# Pairing with a threonine-rich strand on hemolysin

Let's begin with a phenylalanine: a large, greasy aromatic ring in a neighbourhood of threonines and glycines. It belongs to our target, a hemolysin from Pseudomonadota, perhaps only one domain of the whole protein. Everything I show you about structure or binding is computed; none of it has been measured.

The target sequence: MSHNQYQQFNVGPGGALLNNSATLVNTQLAGYISGNPNLKNGSARIILNEVTQPNPSQLRGYLEVAGQRAQVVIANPWGITCSGCGFINTPQATLTTARRN

The starting binder, a small single-chain protein: LGITFKLLPYQPTPMRFRLPGIIIDAVWDDDGNITLTIYPDEDSDEILDEDDVDEILSNIEGLDDYDIYYKIKDNKIIIYFYKKQ

That phenylalanine is Phe87 of the target. In the starting model, the binder's Met15 rests against it, and the side chain of the binder's Thr13 hydrogen-bonds to its backbone. Around this spot, the binder lays down two strands. Strand 1 pairs through its backbone with target residues Ile80 and Cys82, helped by the loop residue just before it. Strand 2, with the loop leading into it, pairs with target residues Ala93, Leu95 and Thr97. Backbone pairing holds the frame, so our question is which side chains belong on it.

## Isoleucine 3 to valine, threonine 4 to histidine, phenylalanine 17 to valine

The first mutant carries three edits: isoleucine 3 to valine, threonine 4 to histidine and phenylalanine 17 to valine. Set against the template, its predicted binding is inferior. In the template, Ile3 grazes target Ile80, Thr4 pairs through its backbone with Cys82, and Phe17 covers Leu95. The mutant's model is too uncertain to say what replaces these contacts. Valine is smaller than either residue it replaces, which may cost greasy contact, but the edits can't be separated. The template stays as it was.

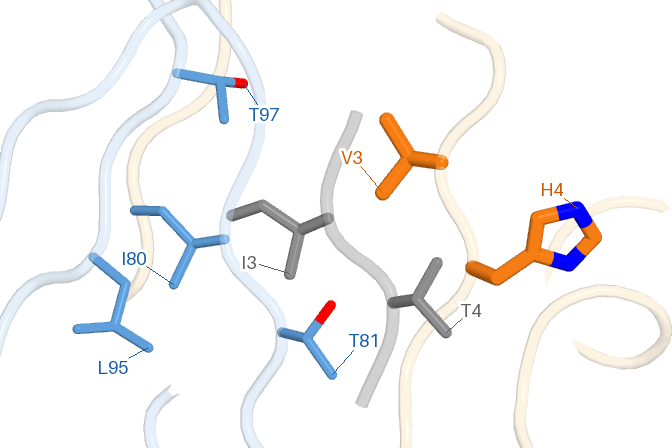
Threonine 4 to histidine and isoleucine 3 to valine, laid onto the earlier design's pose, with the old side chains gray, the new ones orange, and target residues Ile80, Thr81, Leu95 and Thr97 blue. Throughout, dashed lines are the polar contacts of just the one model drawn; a bond that most other predictions lack is treated as absent in the text.

## Arginine 18 to glutamate

Next, on strand 2, we have arginine 18 to glutamate. There is reason to expect, from the computation, that this edit makes binding stronger. Arg18 pairs through its backbone with target Leu95 and Thr97 and touches Thr96. Glu18 keeps that pairing, extends it to Ala98, and now touches Thr94 as well as Thr96. My inference is that a long, acidic side chain suits this polar threonine patch better than a basic one. Glu18 joins the template.

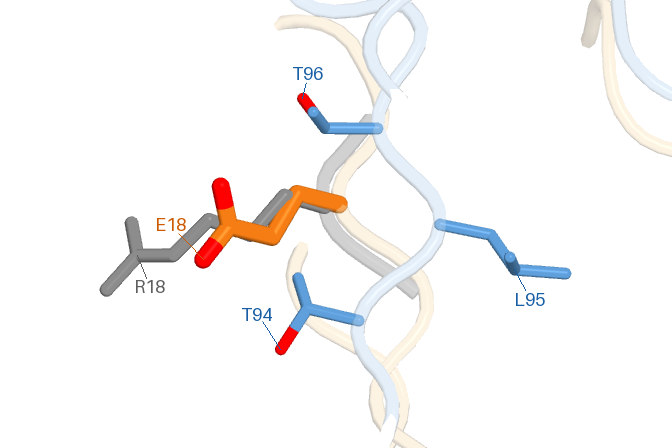
Arginine 18 to glutamate, shown with target residues Thr94, Leu95 and Thr96.

## Glutamine 11 to methionine

Now a loop position, glutamine 11 to methionine. With this edit, the predicted association with the target seems to hold, about level with the template. Gln11 only grazes target Cys85, Gly86 and Phe87, while Met11 rests more firmly on Gly86 and Phe87. The extra greasy contact apparently buys little. The template keeps Gln11.

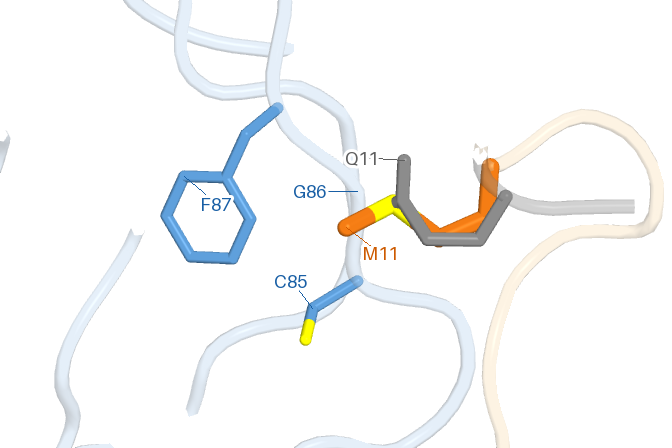
Glutamine 11 to methionine, shown with target residues Cys85, Gly86 and Phe87.

## Leucine 1 to arginine, isoleucine 3 to threonine, arginine 16 to proline

This mutant combines leucine 1 to arginine, isoleucine 3 to threonine and arginine 16 to proline. Set against the template, its predicted binding is far inferior. Leu1 grazes target Thr97, Ile3 covers Leu95 and Thr97, and Arg16 pairs through its backbone with Ala93 and Leu95 while touching Thr94. The model gives no reliable replacement contacts. Proline is generally a poor guest in a paired strand, so Pro16 is a plausible culprit, though not an isolated one. None of these edits is kept.

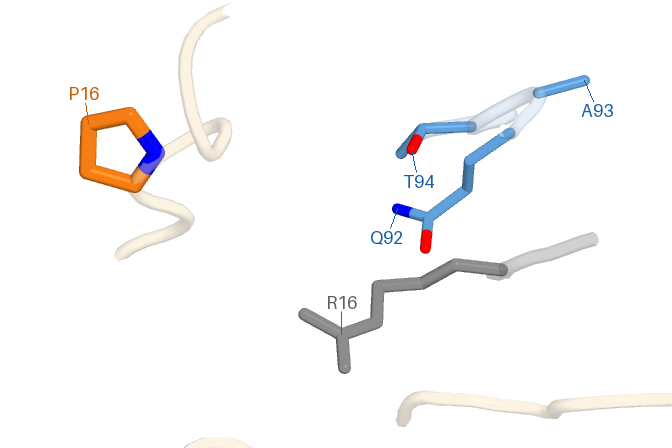
Arginine 16 to proline, laid onto the earlier design's pose, with target residues Gln92, Ala93 and Thr94.

## Phenylalanine 17 to arginine

Here we have a single edit on strand 2, phenylalanine 17 to arginine. There is reason to expect much weaker binding, according to the prediction. Phe17 lies against target Leu95, one greasy side chain on another. The arginine version yields no dependable model of the complex, so its new contacts stay unknown. A likely reason for the drop is that a charged side chain is a poor partner for leucine. Phe17 remains in the template.

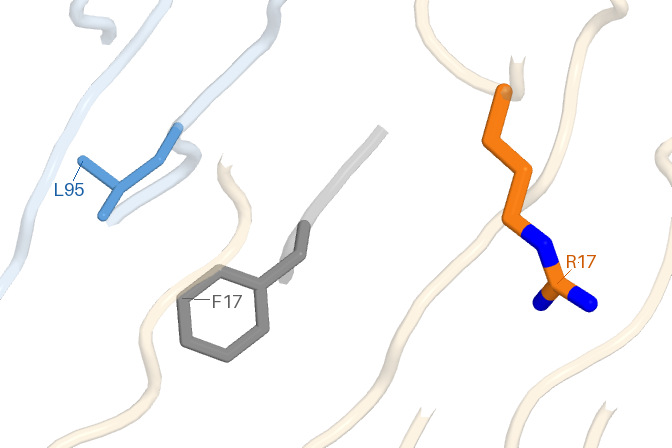
Phenylalanine 17 to arginine, laid onto the earlier design's pose, with target residue Leu95.

## Lysine 6 to phenylalanine, leucine 8 to phenylalanine, proline 14 to isoleucine

Three edits again: lysine 6 to phenylalanine, leucine 8 to phenylalanine and proline 14 to isoleucine. With them, the modelled association seems to deteriorate. Phe6 keeps Lys6's backbone bond to target Cys82 and adds contact with Ser83 and Gly84. Phe8 leaves Cys85 for Tyr62. Ile14 keeps Pro14's backbone bond to Ala93 and reaches Gln92.

So there is more greasy surface, yet a worse prediction. Elsewhere, the binder's Thr13 loses its side-chain bond to the backbone of Phe87 and its contacts with Thr90 and Gln92, which may be part of the cost. The template is unchanged.

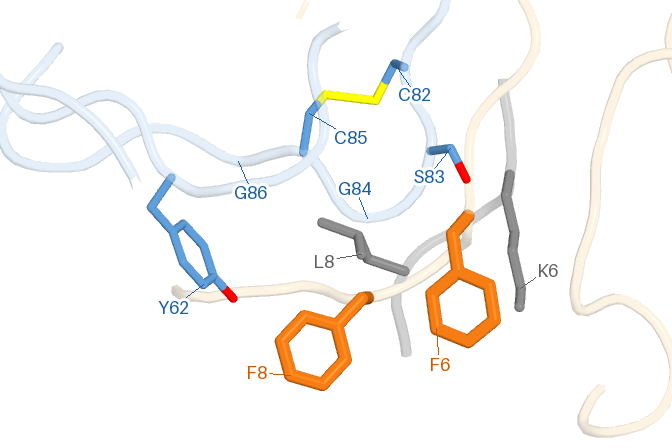
Lysine 6 to phenylalanine and leucine 8 to phenylalanine, shown with target residues Tyr62, Cys82, Ser83, Gly84, Cys85 and Gly86.

## Phenylalanine 17 to leucine

Back to position 17, this time phenylalanine to leucine. Set against the template, this mutant's predicted binding is superior. Both side chains rest on target Leu95, so the list of contacts hardly changes. I would infer that leucine, still greasy but more compact than the phenylalanine ring, fits this spot better. Leu17 joins Glu18 in the template.

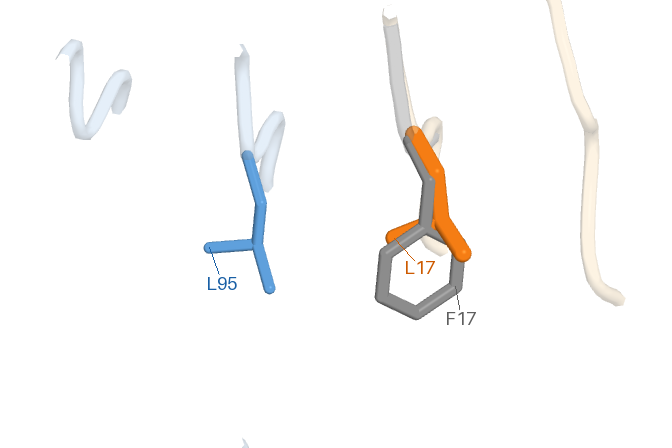
Phenylalanine 17 to leucine, shown with target residue Leu95.

## Phenylalanine 5 to leucine, proline 14 to valine, glutamate 18 to arginine

This mutant takes phenylalanine 5 to leucine, proline 14 to valine and glutamate 18 back to arginine. There is reason to expect much weaker binding, on the computed evidence. Leu5 still touches target Cys82, and Val14 keeps the backbone bond to Ala93. Arg18 keeps its strand pairing but gives up Thr94. Nearby, Leu8 gains Tyr62, while Thr13 loses its bond to Phe87's backbone and its contact with Gln92.

The return of a basic residue at 18 may contribute, since the same swap in reverse helped earlier. Its share can't be isolated here. All three edits are dropped.

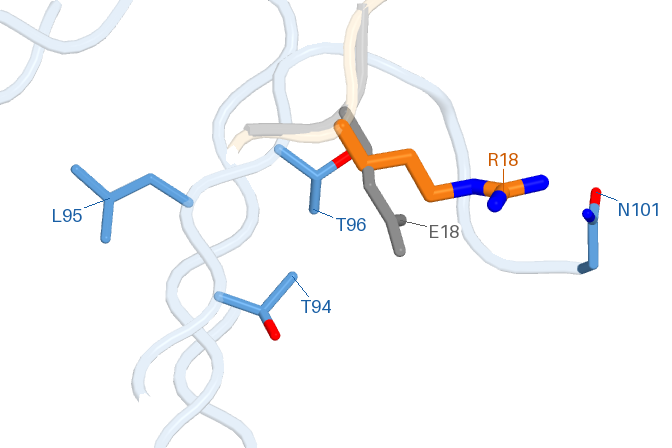
Glutamate 18 to arginine, shown with target residues Thr94, Leu95, Thr96 and Asn101.

## Proline 14 to tryptophan, leucine 17 to alanine, glutamate 18 to methionine

Now proline 14 to tryptophan, leucine 17 to alanine and glutamate 18 to methionine. With these edits, the predicted association seems to deteriorate badly. The template has Pro14 bonded through its backbone to target Ala93, Leu17 on Leu95, and Glu18 touching Thr94 and Thr96. The mutant has no trustworthy pose to compare. Alanine offers little greasy surface to Leu95, and methionine removes the acid; either could matter. The template stands.

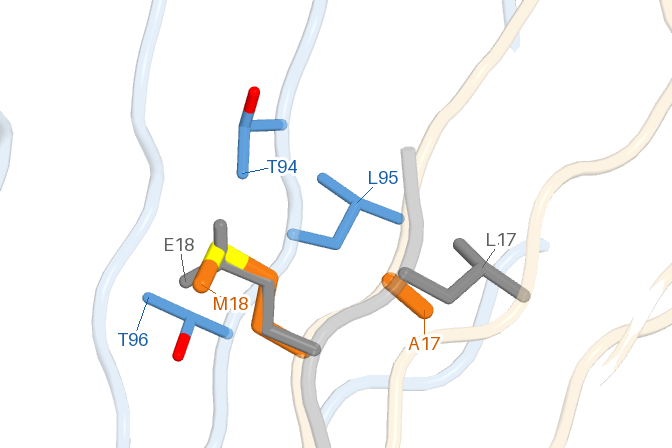
Glutamate 18 to methionine and leucine 17 to alanine, shown with target residues Thr94, Leu95 and Thr96.

## Glutamate 18 to leucine

A cleaner question about position 18: glutamate to leucine, alone. Set against the template, this mutant is predicted to be an inferior binder. Leu18 still touches target Thr94 and Thr96, keeps the backbone pairing with Leu95 and Thr97, and adds a backbone bond to Thr96. What disappears is the acid. That suggests the charge and polarity of glutamate matter here, beyond simply filling space. Glu18 stays.

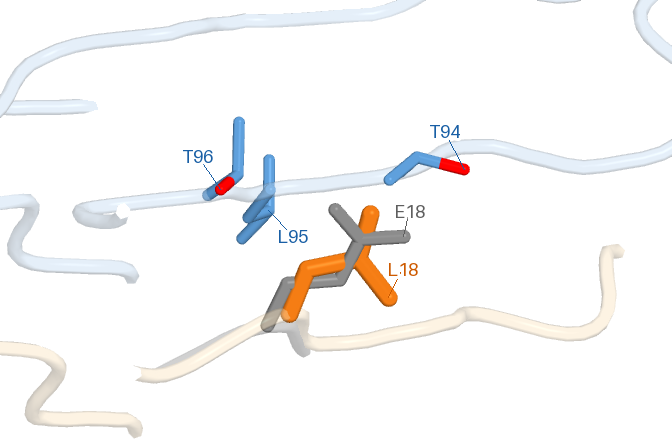
Glutamate 18 to leucine, shown with target residues Thr94, Leu95 and Thr96.

## Glutamate 18 to threonine

The same position again, with glutamate 18 to threonine. There is reason to expect binding to become much weaker, as the prediction has it. Glu18's contacts with target Thr94 and Thr96, and its pairing with Leu95 and Thr97, have no reliable counterpart in this mutant's model. Threonine is polar, but it is short and uncharged, so polarity alone probably isn't enough. Glu18 stays once more.

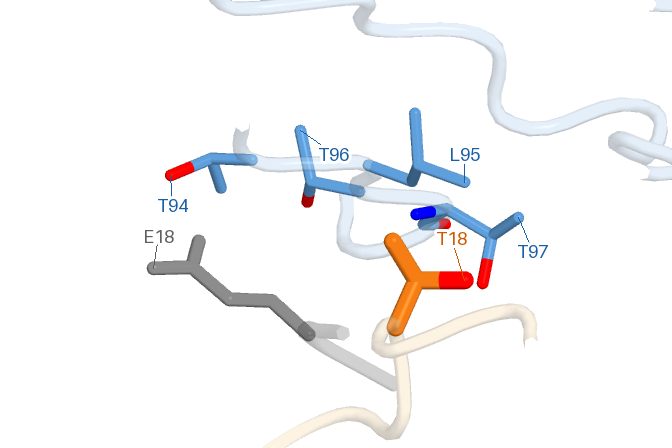
Glutamate 18 to threonine, laid onto the earlier design's pose, with target residues Thr94, Leu95, Thr96 and Thr97.

## Threonine 4 to histidine, phenylalanine 5 to leucine, leucine 8 to glutamate

Over to strand 1 and the loop after it: threonine 4 to histidine, phenylalanine 5 to leucine and leucine 8 to glutamate. With this trio, the modelled association seems to improve. His4 keeps the backbone pairing with target Ile80 and Cys82 and adds contact with Thr81. Leu5 still rests on Cys82. Glu8 sits firmly against Gly84, which Leu8 only grazed.

The larger histidine and the polar glutamate may both help, but the trio arrives together and the credit stays shared. All three edits enter the template.

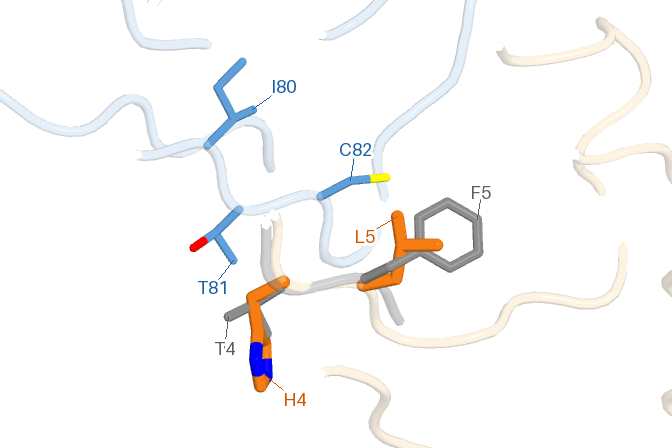
Threonine 4 to histidine and phenylalanine 5 to leucine, shown with target residues Ile80, Thr81 and Cys82.

## Lysine 73 to glutamate

Next we step away from the interface, with lysine 73 to glutamate on strand 5. Set against the template, its predicted binding is indistinguishable. Neither side chain has a steady contact with the target, so a charge reversal here plausibly matters little. Met15 does lose its contact with target Leu95, without a visible penalty. Lys73 remains.

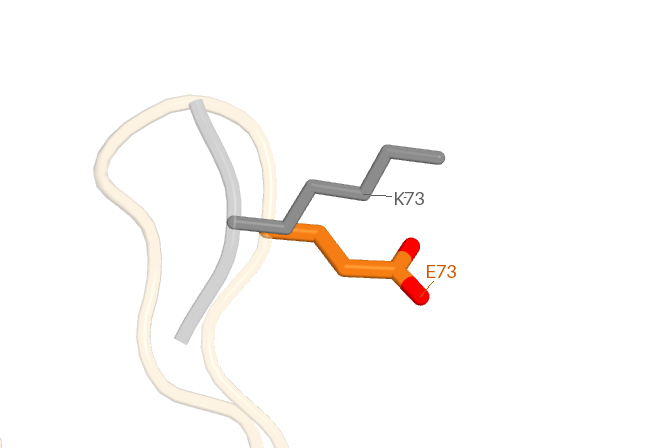
Lysine 73 to glutamate, with no target residue close enough to be drawn.

## Glutamine 11 to phenylalanine

We return to the loop for glutamine 11 to phenylalanine. There is reason to expect weaker binding, by the computed comparison. Phe11 rests firmly on target Cys85 and Gly86, where Gln11 only grazed them and Phe87. In exchange, Glu8 loses its contact with Gly84, and Met15 loses Phe87. Methionine was tolerated here, so the bulky ring, rather than greasiness itself, is the likelier problem. Gln11 is retained.

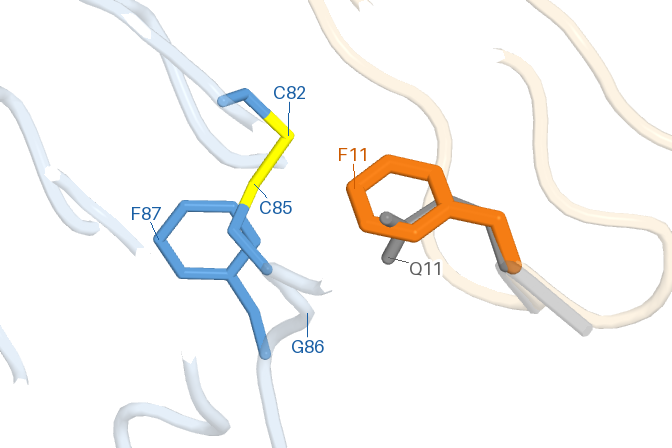
Glutamine 11 to phenylalanine, shown with target residues Cys82, Cys85, Gly86 and Phe87.

## Isoleucine 34 to threonine, glycine 62 to threonine, lysine 83 to leucine

Three edits away from the target: isoleucine 34 to threonine on strand 4, glycine 62 to threonine in a loop, and lysine 83 to leucine on strand 6. With them, the predicted association seems to improve. Yet none of these positions steadily touches the target, before or after, and Glu8 even loses its packing against Gly84. The contacts simply don't explain the gain. All three edits join the template, with no way to rank them.

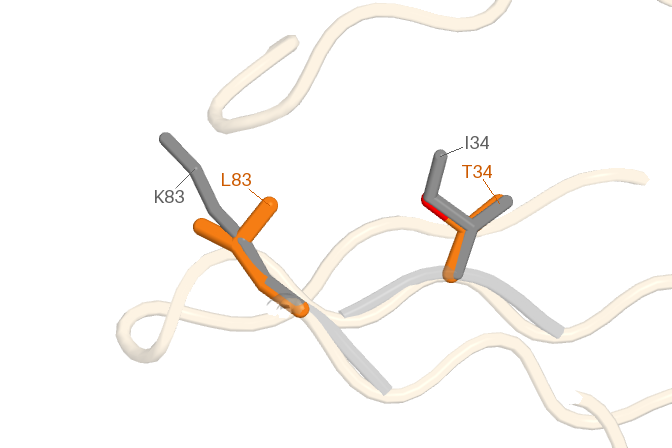
Isoleucine 34 to threonine and lysine 83 to leucine, with no target residue close enough to be drawn.

## Proline 14 to phenylalanine, leucine 17 to methionine, glutamate 18 to asparagine

This mutant brings proline 14 to phenylalanine, leucine 17 to methionine and glutamate 18 to asparagine. Set against the template, its predicted binding is far inferior. At stake are Pro14's backbone bond to target Ala93, Leu17's cover over Leu95, and Glu18's contacts with Thr94 and Thr96, now including a side-chain bond to Thr96. The mutant's interface can't be modelled with confidence. Asparagine is shorter than glutamate and carries no charge, one possible factor among three. Nothing is carried forward.

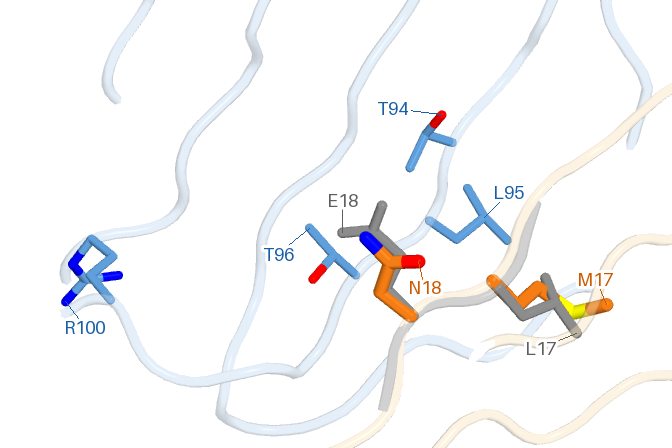
Glutamate 18 to asparagine and leucine 17 to methionine, shown with target residues Thr94, Leu95, Thr96 and Arg100.

## Glutamate 8 to arginine, threonine 13 to glutamate, glutamate 18 to aspartate

Here the edits are glutamate 8 to arginine, threonine 13 to glutamate and glutamate 18 to aspartate. There is reason to expect much weaker binding, again as a prediction. The whole binder shifts on the target. Arg8 still bonds through its side chain to the backbone of Gly84. Glu13 forms a salt bridge with target Arg69 but abandons Phe87, Thr90 and Gln92. Asp18 gains a salt bridge with Arg100 yet loses Thr94, and Met15 loses Phe87.

New salt bridges evidently don't guarantee a better prediction; losing Thr13's anchor may outweigh them. The template keeps its own residues.

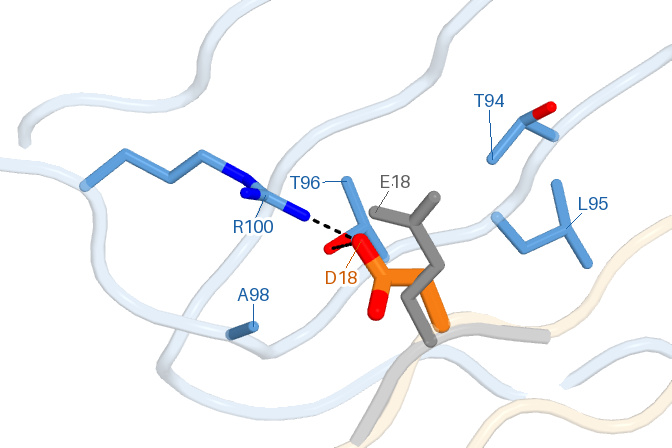
Glutamate 18 to aspartate, shown with target residues Thr94, Leu95, Thr96, Ala98 and Arg100.

## Histidine 4 to threonine

Now a test of one member of an earlier trio, histidine 4 back to threonine. With this edit, the computed association seems to deteriorate. Thr4 keeps the same backbone pairing with target Ile80 and Cys82, and still touches Thr81, so position 4's own contacts don't explain the loss. Elsewhere, Glu8 loses its side-chain bond to the backbone of Gly84, which may contribute. In this setting, His4 earns its place and stays.

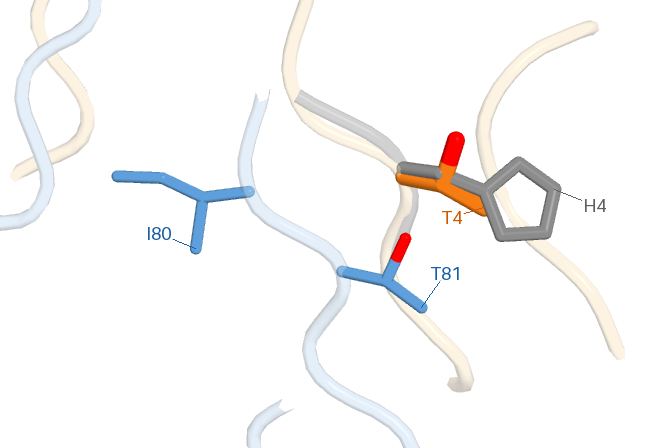
Histidine 4 to threonine, shown with target residues Ile80 and Thr81.

## Lysine 6 to methionine, glutamate 18 to asparagine, proline 20 to valine

This mutant has lysine 6 to methionine, glutamate 18 to asparagine and proline 20 to valine. Set against the template, its predicted binding is far inferior. Met6 reproduces Lys6's contacts with target Cys82 and Ser83. Asn18 keeps the strand pairing but loses Thr94 and the side-chain bond to Thr96. Val20 only grazes Ala98, where Pro20 sat firmly. The shorter, uncharged asparagine may be a large part of this, though the edits remain entangled. The template holds.

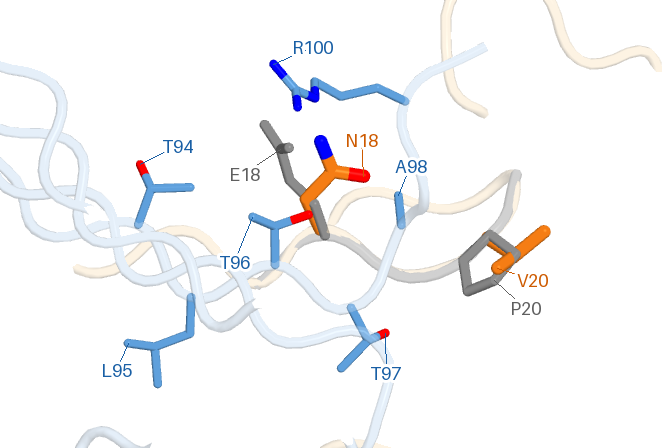
Glutamate 18 to asparagine and proline 20 to valine, shown with target residues Thr94, Leu95, Thr96, Thr97, Ala98 and Arg100.

## The design we end with

The overall best is therefore the template that came out of the strand 4, loop and strand 6 edits. Relative to the start, it carries His4, Leu5, Glu8, Leu17, Glu18, Thr34, Thr62 and Leu83. Its predicted binding is far better than the starting design's, and its modelled interface is confident.

The best design: LGIHLKLEPYQPTPMRLELPGIIIDAVWDDDGNTTLTIYPDEDSDEILDEDDVDEILSNIETLDDYDIYYKIKDNKIIIYFYLKQ

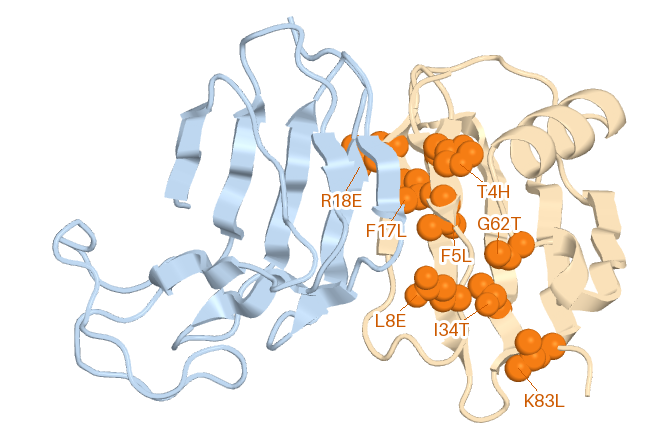
The whole final complex, with the target pale blue, the binder pale orange, and the side chains that differ from the start as orange spheres.

## What this target wants from a binder

The predictions favor a binder that keeps both paired strands and chooses its side chains to suit each stretch of the target. Position 18 gives the clearest lesson. Facing target Thr94 and Thr96, glutamate is preferred over arginine, leucine and threonine in single-edit comparisons. Aspartate, asparagine and methionine appear only in losing combinations, so the case against them is softer. A long, acidic side chain is the best current guess.

At position 17, over target Leu95, the predictions favor a compact, greasy leucine. Phenylalanine is acceptable but weaker, and arginine is one to avoid. Valine, alanine and methionine all fare badly, but always in company.

On strand 1, histidine at position 4 is favored over threonine once the rest of the improved design is in place. Position 5 accepts leucine against Cys82, though its own effect is never isolated. At position 8, glutamate beside Gly84 belongs to a winning trio, while phenylalanine and arginine appear only in losing ones. Lysine 6 is worth keeping by default: its greasy replacements bring no demonstrated benefit.

Around Phe87, keep Thr13, whose side chain bonds to that residue's backbone, and Met15, which rests on the ring. At position 11, glutamine or methionine will do, but phenylalanine is disfavored. Keep Pro14 beside Ala93, Arg16 in its paired strand, and Pro20 against Ala98; every replacement tried there sits in a losing combination, which counsels caution rather than proof.

Finally, don't judge an edit by added contact alone. Larger rings and new salt bridges can accompany worse predictions, while edits far from the target can accompany better ones for reasons the contacts don't reveal.